Student: What is the target, and where does this antibody Fv sit on it?

Target sequence: MTVTFQNNPVSISGSFPKVGDRLPSFTLCGADLNDLSNEDFKGKKIVMSIFPSIDTPVCSKSVKVLQNALMTRNDTVLLCVSADLPFAMSRFCTEHAVANVTNASFFREPAFTERFGVNLNEGALRGLAARAVIVADEFGVITHSELVNEITNEPDYDRILMSL

Starting design: VH: EVQLQQSGAELVKPGSSVKISCKTSGDSFTDAVINWVKQSHGKSLEWIGNIFAEDGGTRYNQKFKGKATLTVDKSSSTAYIQLNSLTSEDSAVYYCARRADVTKESVTMAIAYWGQGTTLTVSS VL: DIVMTQSPASLSASVGDTVTITCRASEFVSNFLTWYQQKQGGSPQLLVYAASRLGDAVPSRFSGSGSGTQFSLKINRLQPEDFGTYYCQHSLYSPKAFGGGTKLEIK

Predicted complex (target, then binder):
Amino acid sequence: MTVTFQNNPVSISGSFPKVGDRLPSFTLCGADLNDLSNEDFKGKKIVMSIFPSIDTPVCSKSVKVLQNALMTRNDTVLLCVSADLPFAMSRFCTEHAVANVTNASFFREPAFTERFGVNLNEGALRGLAARAVIVADEFGVITHSELVNEITNEPDYDRILMSL
Amino acid sequence: EVQLQQSGAELVKPGSSVKISCKTSGDSFTDAVINWVKQSHGKSLEWIGNIFAEDGGTRYNQKFKGKATLTVDKSSSTAYIQLNSLTSEDSAVYYCARRADVTKESVTMAIAYWGQGTTLTVSS
Amino acid sequence: DIVMTQSPASLSASVGDTVTITCRASEFVSNFLTWYQQKQGGSPQLLVYAASRLGDAVPSRFSGSGSGTQFSLKINRLQPEDFGTYYCQHSLYSPKAFGGGTKLEIK
């Protein structure tokens, strides 16, 4: 399976989950360096925003857009997932006044990208995640599943917001 | 060259229903997001809602819930708005309009392509 | 719901003038602000999207600016074909509300 980076093909590996599936199991590193798993969000809707790095302009904009859209929803968690160390993700949030997100890193759980079907398999971005948004309901059932074909593009916010 | 062709003007009596069609061409309908907009005589535009051609998912302006029903027919590349329990307040021009393609305009949720409009007159 | 307050409601200007139309959102809308032009008897047409990006074939005398809650549309060297009504719309959140419109009349 392929996505593109600046219109050049990039191979991805794993199986990207579909609407109707249960959200796959994950273990990620939270901001306090403790593990986060599916159990930590039981009973909540999850907007899982997966991206190559918090330091890219598209990620910066998309995190702010999604935070603003979700800031009044106490039943929903915005989970931001990348290879970045938690320190970098926390610094980004401080510098950009982002307070209503849960940062999660797979830097010590590299199997995450394969399990979620977002593993960039080759080239300069090898080991990073593709850009994706997965929304799961309070029962862990996926209601939105978007693998962004061109990694530098934003996700479809209309579809994300429709799924909530 | 995306084009949206709407059905013709309607003159109807209060209490009835009407269904306005919006046939699209020039691009893949599967990816289409069709918005519906009302413009009362000489007045501002009102967003009614939108519909995703892929799966029929809808979002409505609360003001139009119960009044408007949006549907799609993928086989004919056509979107529809049905307006129920018509009153004189429903007399307006109704537009269908397609959102800009995300792959072309990665950051935009803007409406890029508009139909010609359908005039609805509800006459008591 | 987010309310879009557009001003002025109407404006008269001469060919060659520079005019500015403003639009204010009651809540933060990032740069998801769109300007449309509607000429008499026609459908609205995309003019500016993402607050500042020109639509296809839109003359460079049009420019949009702003972010967050405050937005402006500027028309330099006003031409006879620019008369009509201009609408802003926030284009992300539901309902995707339009401003009340600005009717631009050419003297």
């Amino acid at each position: 399976m392929t996505v593109t980076f600046q219109n050049n093909p990039v191979s991805i590996s794993g199986s990207f989950p579909k609407v109707g599936d249960r959200l796959p199991s994950f273990t990620l590193c939270g901001a306090d360096l403790n593990d986060l798993s599916n159990e930590d969000f039981k009973g909540k809707k999850i907007v899982m925003s997966i991206f190559p790095s918090i330091d890219t302009p598209v990620c910066s904009k998309s995190v702010k857009v999604l935070q603003n859209a979700l800031m009044t929803r106490n039943d929903t968690v915005l989970l931001c997932v990348s290879a970045d160390l938690p320190f970098a993700m926390s610094r980004f949030c401080t510098e950009h006044a982002v307070a209503n997100v849960t940062n999660a890193s797979f830097f010590r759980e590299p199997a995450f990208t394969e399990r979620f079907g977002v593993n960039l398999n080759e080239g300069a971005l090898r080991g990073l995640a593709a850009r994706a948004v997965i929304v799961a309901d309070e029962f862990g059932v996926i209601t939105h599943s978007e693998l962004v074909n061109e990694i530098t593009n934003e996700p479809d916010y209309d579809r994300i917001l429709m799924s909530l | 060259e995306v084009q949206l062709q709407q059905s013709g003007a309607e003159l109807v009596k209060p209490g009835s229903s009407v269904k306005i069609s919006c046939k699209t061409s020039g691009d893949s309908f599967t990816d289409a997001v069709i918005n519906w907009v009302k413009q009362s005589h000489g007045k501002s535009l009102e967003w009614i809602g939108n519909i995703f051609a892929e799966d029929g998912g809808t979002r409505y302006n609360q003001k139009f819930k119960g009044k408007a029903t949006l549907t799609v027919d993928k086989s004919s590349s056509t979107a529809y708005i049905q307006l129920n329990s018509l009153t004189s307040e429903d007399s307006a021009v109704y537009y269908c309009a397609r959102r800009a393609d995300v792959t072309k305009e990665s950051v935009t949720m803007a409406i890029a392509y508009w139909g010609q409009g359908t005039t609805l007159t509800v006459s008591s | 719901d987010i309310v879009m307050t557009q001003s002025p409601a109407s404006l008269s200007a001469s060919v060659g003038d520079t005019v500015t139309i403003t639009c204010r959102a009651s809540e933060f809308v990032s740069n998801f602000l769109t300007w449309y032009q509607q000429k008499q008897g026609g459908s609205p047409q995309l003019l500016v999207y993402a607050a500042s990006r020109l639509g296809d074939a839109v003359p460079s005398r049009f420019s949009g600016s702003g972010s967050g809650t405050q937005f402006s549309l500027k028309i330099n060297r006003l031409q006879p074909e620019d008369f009509g009504t201009y609408y802003c719309q926030h284009s992300l959140y539901s309902p995707k509300a339009f401003g009340g419109g600005t009717k631009l009349e050419i003297k």

Tutor: It is a bacterial thiol peroxidase, an enzyme that reduces peroxides. The site spans the helix carrying target K61, V65 and A69, the C-terminal helix carrying D158, R159 and M162, and nearby loops. HC and LC mark the binder's heavy and light chains, each numbered sequentially. The structures are computed, so every binding effect here is a prediction rather than a measurement.

Student: Do HC F52D and HC G57K together strengthen the binder's hold on the target?

Tutor: No, predicted binding gets far weaker. In the parent sequence, HC F52 in CDR-H2 rests against target D158, R159 and M162, while HC G57 only grazes M162. The mutant has no reliable placement. Replacing a ring with a negative charge beside target D158 could be costly, but the lysine may contribute too.

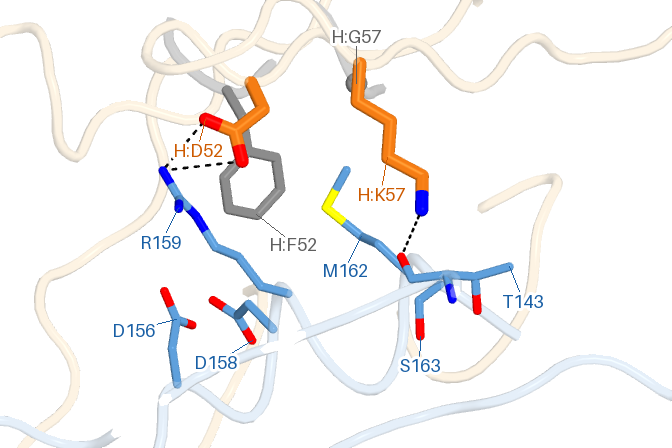
HC F52D and HC G57K near target D158, R159 and M162, with old side chains gray, new ones orange and target residues blue. Only one of the repeated predictions is pictured each time, with dashes for its possible hydrogen bonds; the description keeps to bonds found in a majority of the models.

Student: I'm worried HC S106L might wreck binding. Should I be?

Tutor: Yes, binding is predicted to worsen sharply. HC S106 in CDR-H3 just brushes target N153 and E154, and with leucine the complex becomes uncertain. A bulky, greasy side chain may suit that polar loop poorly.

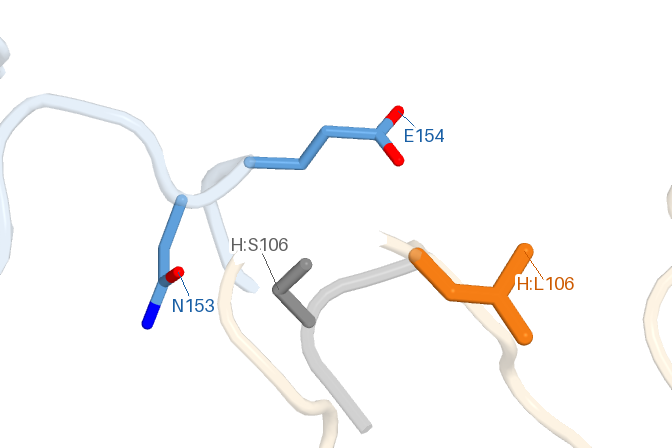
HC S106L laid onto the parent's pose, beside target N153 and E154.

Student: Say whether HC F52D with LC Y93M raises binding.

Tutor: It doesn't; it lowers predicted binding greatly. Besides the HC ring, this removes the CDR-L3 tyrosine lying against target A69, and no dependable arrangement emerges. Both mutants containing HC F52D fare badly, which casts suspicion on it, though neither isolates it.

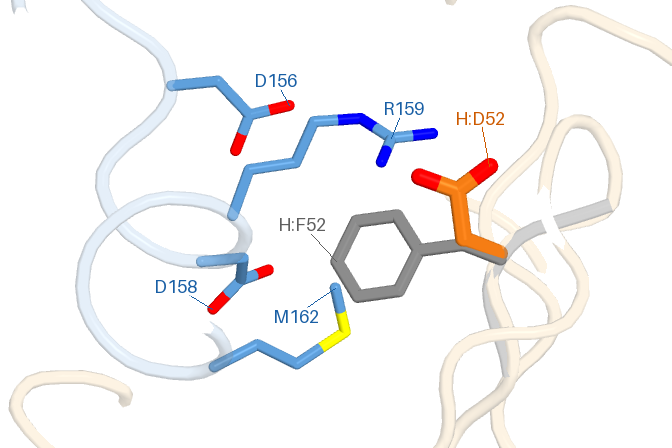
HC F52D laid onto the parent's pose, near target D156, D158, R159 and M162.

Student: Is the HC S106G mutant predicted to bind more weakly than the parent sequence, or more strongly?

Tutor: Much more weakly, the prediction says, again without a trustworthy pose. Since shrinking the residue also hurts, bulk cannot be the whole story. Serine's hydroxyl or its influence on loop shape may matter; its faint contacts with target N153 and E154 don't explain the loss.

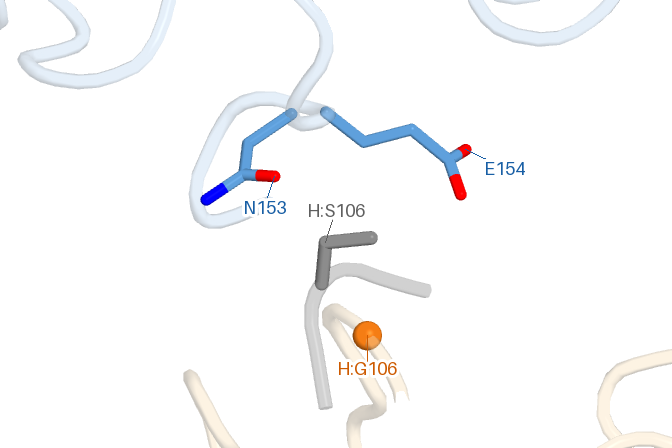
HC S106G laid onto the parent's pose, beside target N153 and E154.

Student: Does binding survive HC F52W with HC G57Y intact?

Tutor: Yes, and it is predicted to improve, so this becomes the parent sequence. HC W52 still lies against target D158 and R159, and exchanges the M162 contact for a hydrogen bond to D156, which phenylalanine's side chain cannot make. HC Y57 leans on target R159, where glycine offered no side chain. Aromatic faces suit arginine, so either ring could help.

The pose also shifts. HC framework residue W47 meets target M162, HC R59 hydrogen-bonds to that residue's backbone, and LC F28 moves from target N68 to M71. HC E54 loses its salt bridge to target R159, and LC F32 leaves target V65.

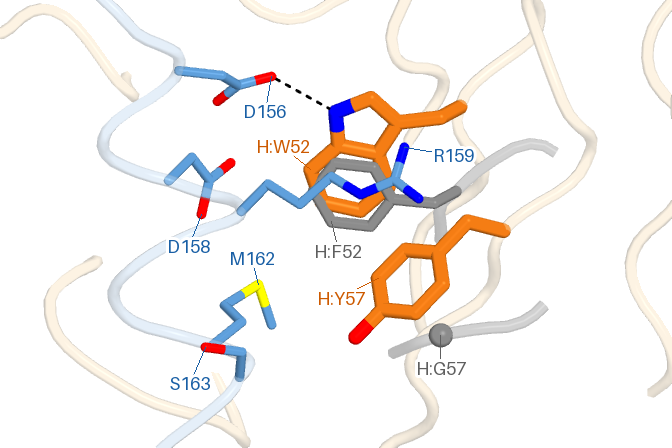
HC F52W and HC G57Y beside target D156, D158, R159 and M162.

Student: Do HC R59Y, HC V102N and LC K96N strengthen the hold?

Tutor: No, modeled binding falls steeply, and the placement is unresolved. HC R59 holds target M162 through its backbone and by packing, LC K96 forms a salt bridge with target D158, and HC V102 skims target E154 and P155. Removing positive charges near an acidic patch is a plausible cause, but the three effects cannot be separated.

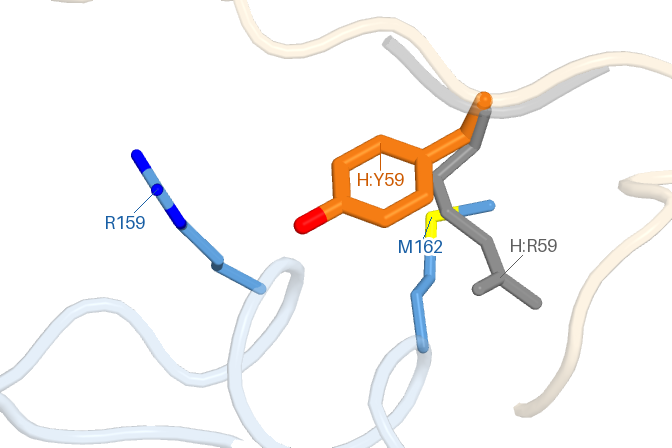
HC R59Y laid onto the parent's pose, near target R159 and M162.

Student: Should I worry about HC N50K with LC S30A?

Tutor: Yes, binding is expected to be far worse, with no convincing pose. HC N50 in CDR-H2 lightly touches target D158 and M162, and a long lysine may crowd that spot despite its complementary charge. Alanine also removes the hydroxyl of LC S30, a CDR-L1 residue hydrogen-bonded to the backbone of target N68.

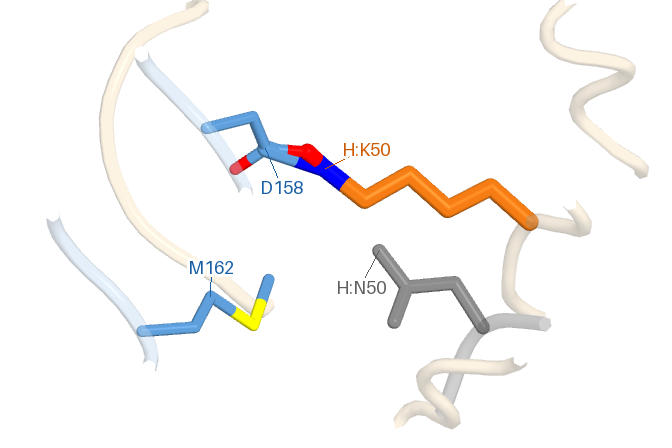
HC N50K near target D158 and M162.

Student: Tell me whether HC Y57F, HC R59Q and LC S30D raise binding.

Tutor: They don't; predicted binding drops heavily. The parent residues contact target R159, M162 and N68, respectively, and the mutant cannot be placed with confidence. Phenylalanine keeps the ring, so the shorter, neutral glutamine or the newly charged aspartate seems a likelier cause.

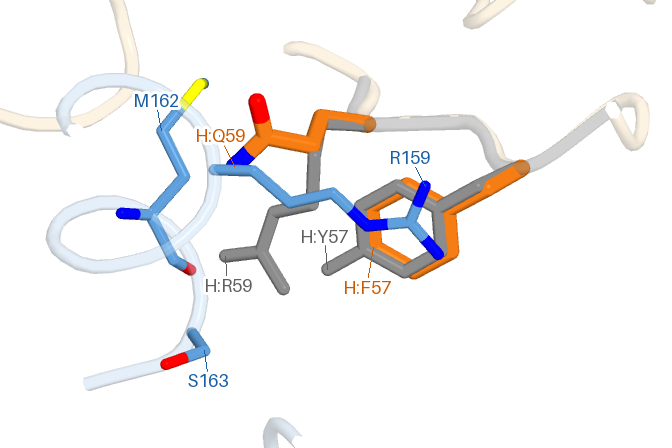
HC Y57F and HC R59Q laid onto the parent's pose, near target R159, M162 and S163.

Student: Would HC N50P, LC S94P and LC K96R make predicted binding weaker or stronger?

Tutor: Stronger, most likely, and all three pass into the parent sequence. HC N50 and LC S94 only graze target M162, whereas both prolines nestle against it. LC R96 keeps lysine's salt bridge to target D158 and its contact with M162. HC W52 also reaches M162, while LC F32 loses target L161. A snugger nonpolar enclosure for the methionine may explain the gain, though no substitution earns the credit alone.

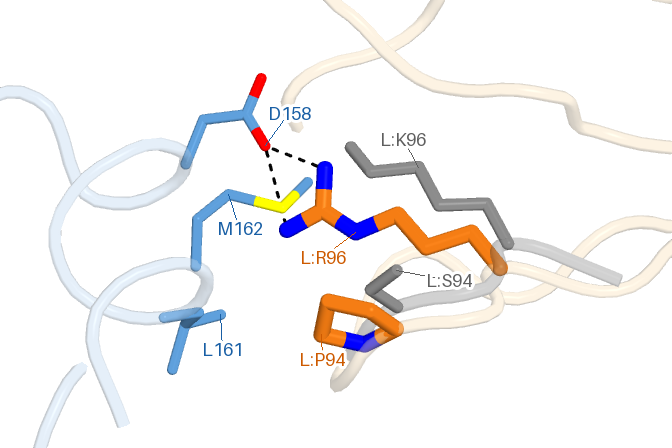
LC K96R and LC S94P beside target D158, L161 and M162.

Student: Does binding survive HC R99H with LC S30R?

Tutor: No, it weakens greatly in the prediction. HC R99 in CDR-H3 forms salt bridges with target D156 and D158. Histidine, shorter and mostly neutral, keeps only a slight touch on D158. LC S30 now merely brushes target N68, and its arginine replacement reaches M71. The lost charge pairing probably outweighs that new contact.

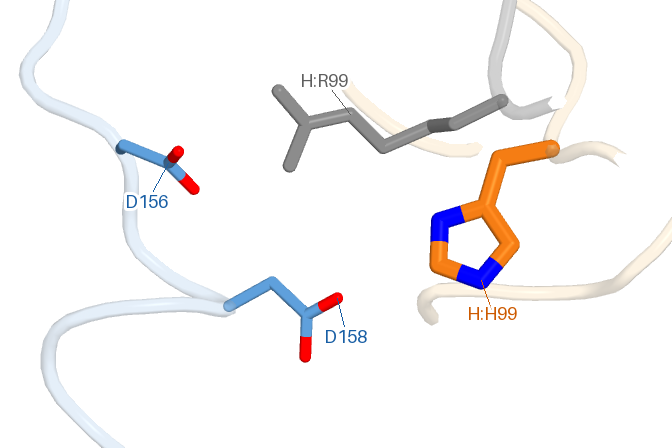
HC R99H near target D156 and D158.

Student: Do HC Y57I and LC S30T strengthen the hold?

Tutor: No, computed binding gets weaker. Isoleucine still contacts target R159, and threonine goes beyond serine's light touch to lie against target N68 and M71. The contacts therefore don't explain the decline, although a branched side chain may suit arginine less well than a flat ring.

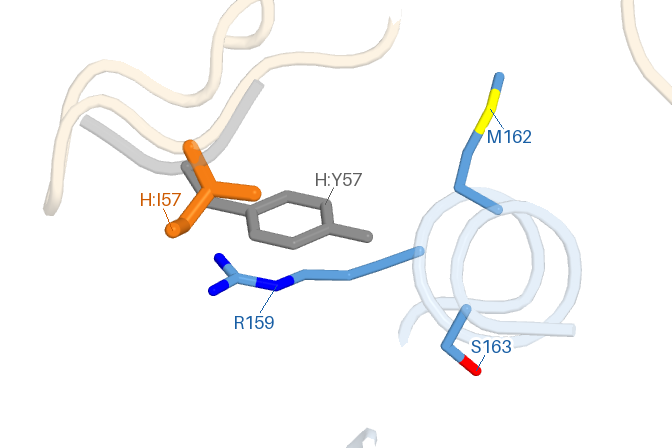
HC Y57I near target R159, M162 and S163.

Student: Should I worry about LC F32L?

Tutor: No, it seems to leave predicted binding alone, and the parent sequence stays. This CDR-L1 phenylalanine covers target V65 and A69, while leucine only skims A69 and L161. LC Y93 also loses target L161. New hydrogen bonds, from HC S106 to target E154 and from LC R96 to the backbone of target D158, may compensate.

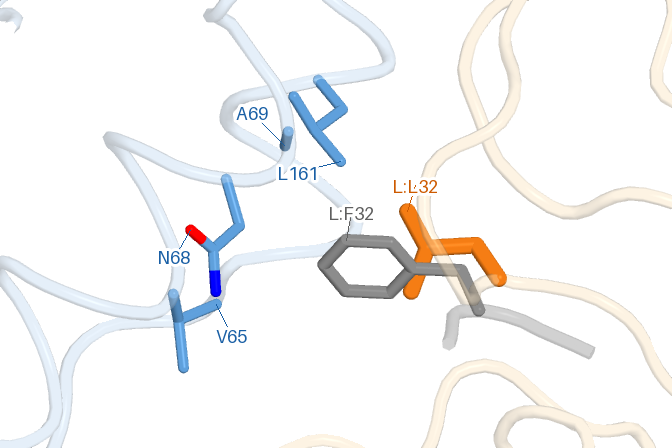
LC F32L near target V65, N68, A69 and L161.

Student: Say whether HC W52F, HC Y57I and LC F28G raise binding.

Tutor: They don't; they lower it in the prediction. HC F52 keeps the packing but forfeits the hydrogen bond to target D156, and HC I57 hardly reaches target R159. Glycine strips away the LC ring resting on target M71 and T72. HC E54 regains its salt bridge to target R159, and LC S30 and F32 meet target N68, but that apparently cannot offset three smaller side chains.

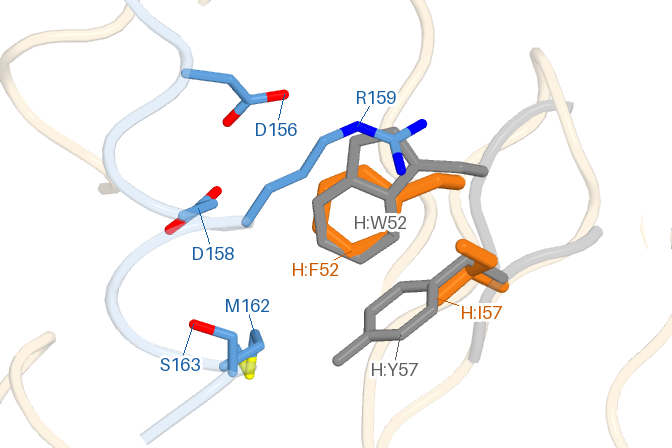
HC W52F and HC Y57I beside target D156, D158, R159 and M162.

Student: Is the mutant with HC R99N, LC S30G and LC R96Y expected to bind more weakly or more strongly?

Tutor: Far more weakly, according to the prediction. HC N99 gives up the salt bridges to target D156 and D158. LC Y96 stays against target M162 but loses its bridge to D158, and LC G30 has no lasting contact. The HC M109 backbone gains a hydrogen bond to target D158, probably a poor replacement for positive charges facing those aspartates.

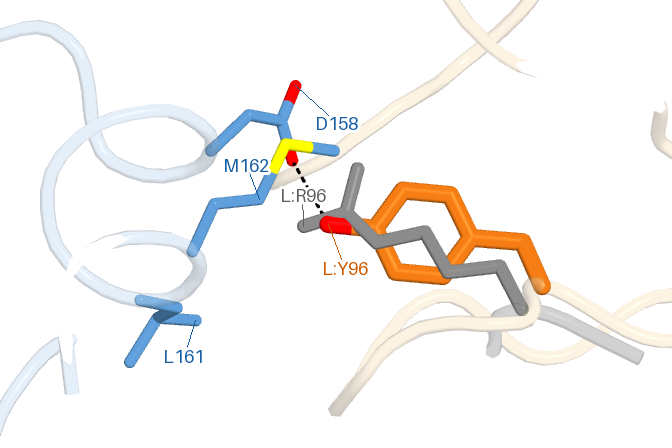
LC R96Y near target D158, L161 and M162.

Student: Does binding survive HC A110P intact?

Tutor: Yes, and it is expected to improve, so the proline joins the parent sequence. Neither alanine nor proline makes steady contact with the target from this CDR-H3 position. However, HC S106 gains a hydrogen bond to target E154, HC M109 trades packing against target D158 for a hydrogen bond from its own backbone, and LC R96 settles against D158. Proline restricts the backbone, so it may hold the loop in a shape that favors these contacts.

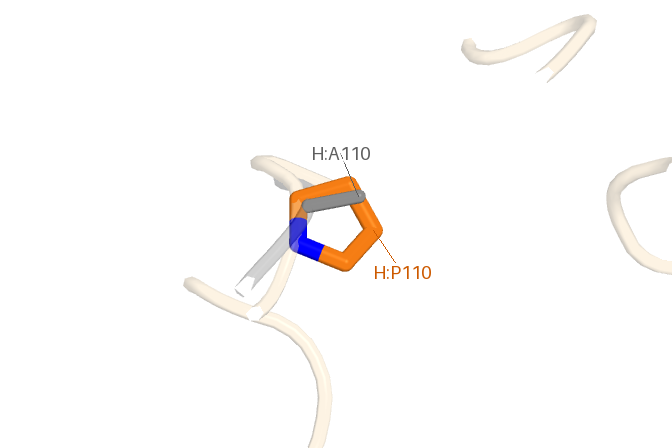
HC A110P, with no target residue close enough to be drawn.

Student: Does HC Y57F on its own strengthen the hold?

Tutor: No, predicted binding stays roughly where it was, and the parent sequence keeps tyrosine. Phenylalanine still lies against target R159 and also reaches M162. The hydroxyl looks dispensable. Since both mutants with isoleucine here fare worse, the ring may be what counts, though they carry other changes too.

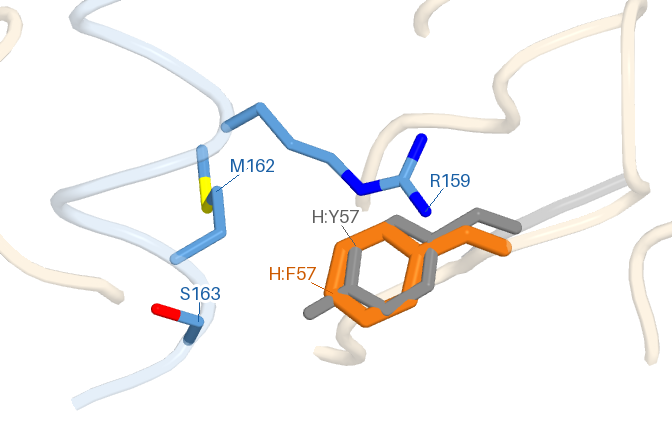
HC Y57F near target R159, M162 and S163.

Student: Should I worry about LC L92I?

Tutor: No, modeled binding is about the same, and leucine stays. Both side chains rest against target A69 from CDR-L3, so this small nonpolar contact seems to accept either shape.

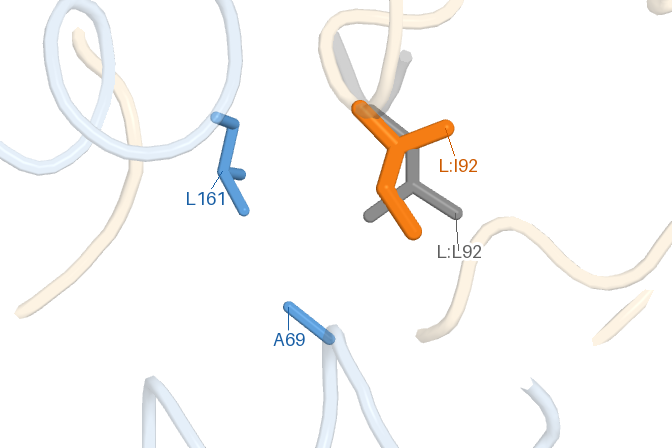
LC L92I near target A69 and L161.

Student: Which design is best overall?

Tutor: The one carrying HC N50P, F52W, G57Y and A110P with LC S94P and K96R. It is predicted to bind far better than the start, with a confidently modeled interface.

Final design: VH: EVQLQQSGAELVKPGSSVKISCKTSGDSFTDAVINWVKQSHGKSLEWIGPIWAEDGYTRYNQKFKGKATLTVDKSSSTAYIQLNSLTSEDSAVYYCARRADVTKESVTMPIAYWGQGTTLTVSS VL: DIVMTQSPASLSASVGDTVTITCRASEFVSNFLTWYQQKQGGSPQLLVYAASRLGDAVPSRFSGSGSGTQFSLKINRLQPEDFGTYYCQHSLYPPRAFGGGTKLEIK

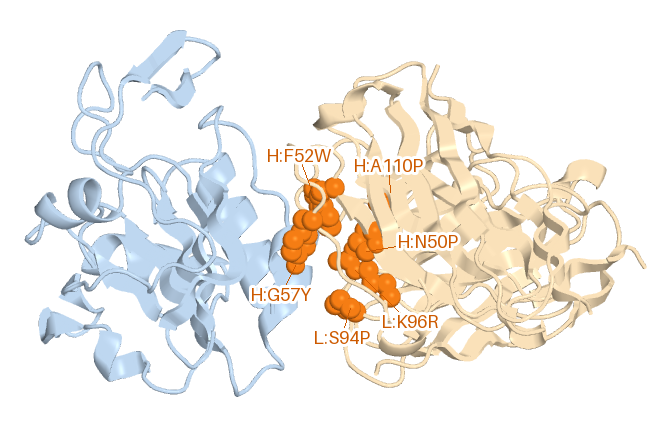
The whole final complex, with the target pale blue, the binder pale orange and side chains that differ from the start as orange spheres.

Student: So what does this target want from a binder?

Tutor: The predictions favor positive charge facing target D156 and D158, supplied by HC R99 and LC R96. They favor aromatic rings at HC 52 and 57 against target R159, with tryptophan also hydrogen-bonding to D156 and HC D55 pairing with R159. Target M162 suits a close, largely nonpolar enclosure of HC W47, P50 and W52 and LC P94, with HC R59 holding its backbone. In CDR-H3, they favor serine at HC 106 beside target E154 and proline at HC 110.

On the other helix, LC F28 and Y93 supply aromatic contacts, while LC 32 and 92 tolerate the nonpolar swaps tried. The predictions weigh most clearly against leucine or glycine at HC 106. Removing the charges at HC 59, HC 99 or LC 96, or placing aspartate at HC 52 or lysine at HC 50, also looks unfavorable, though that evidence comes only from combined substitutions.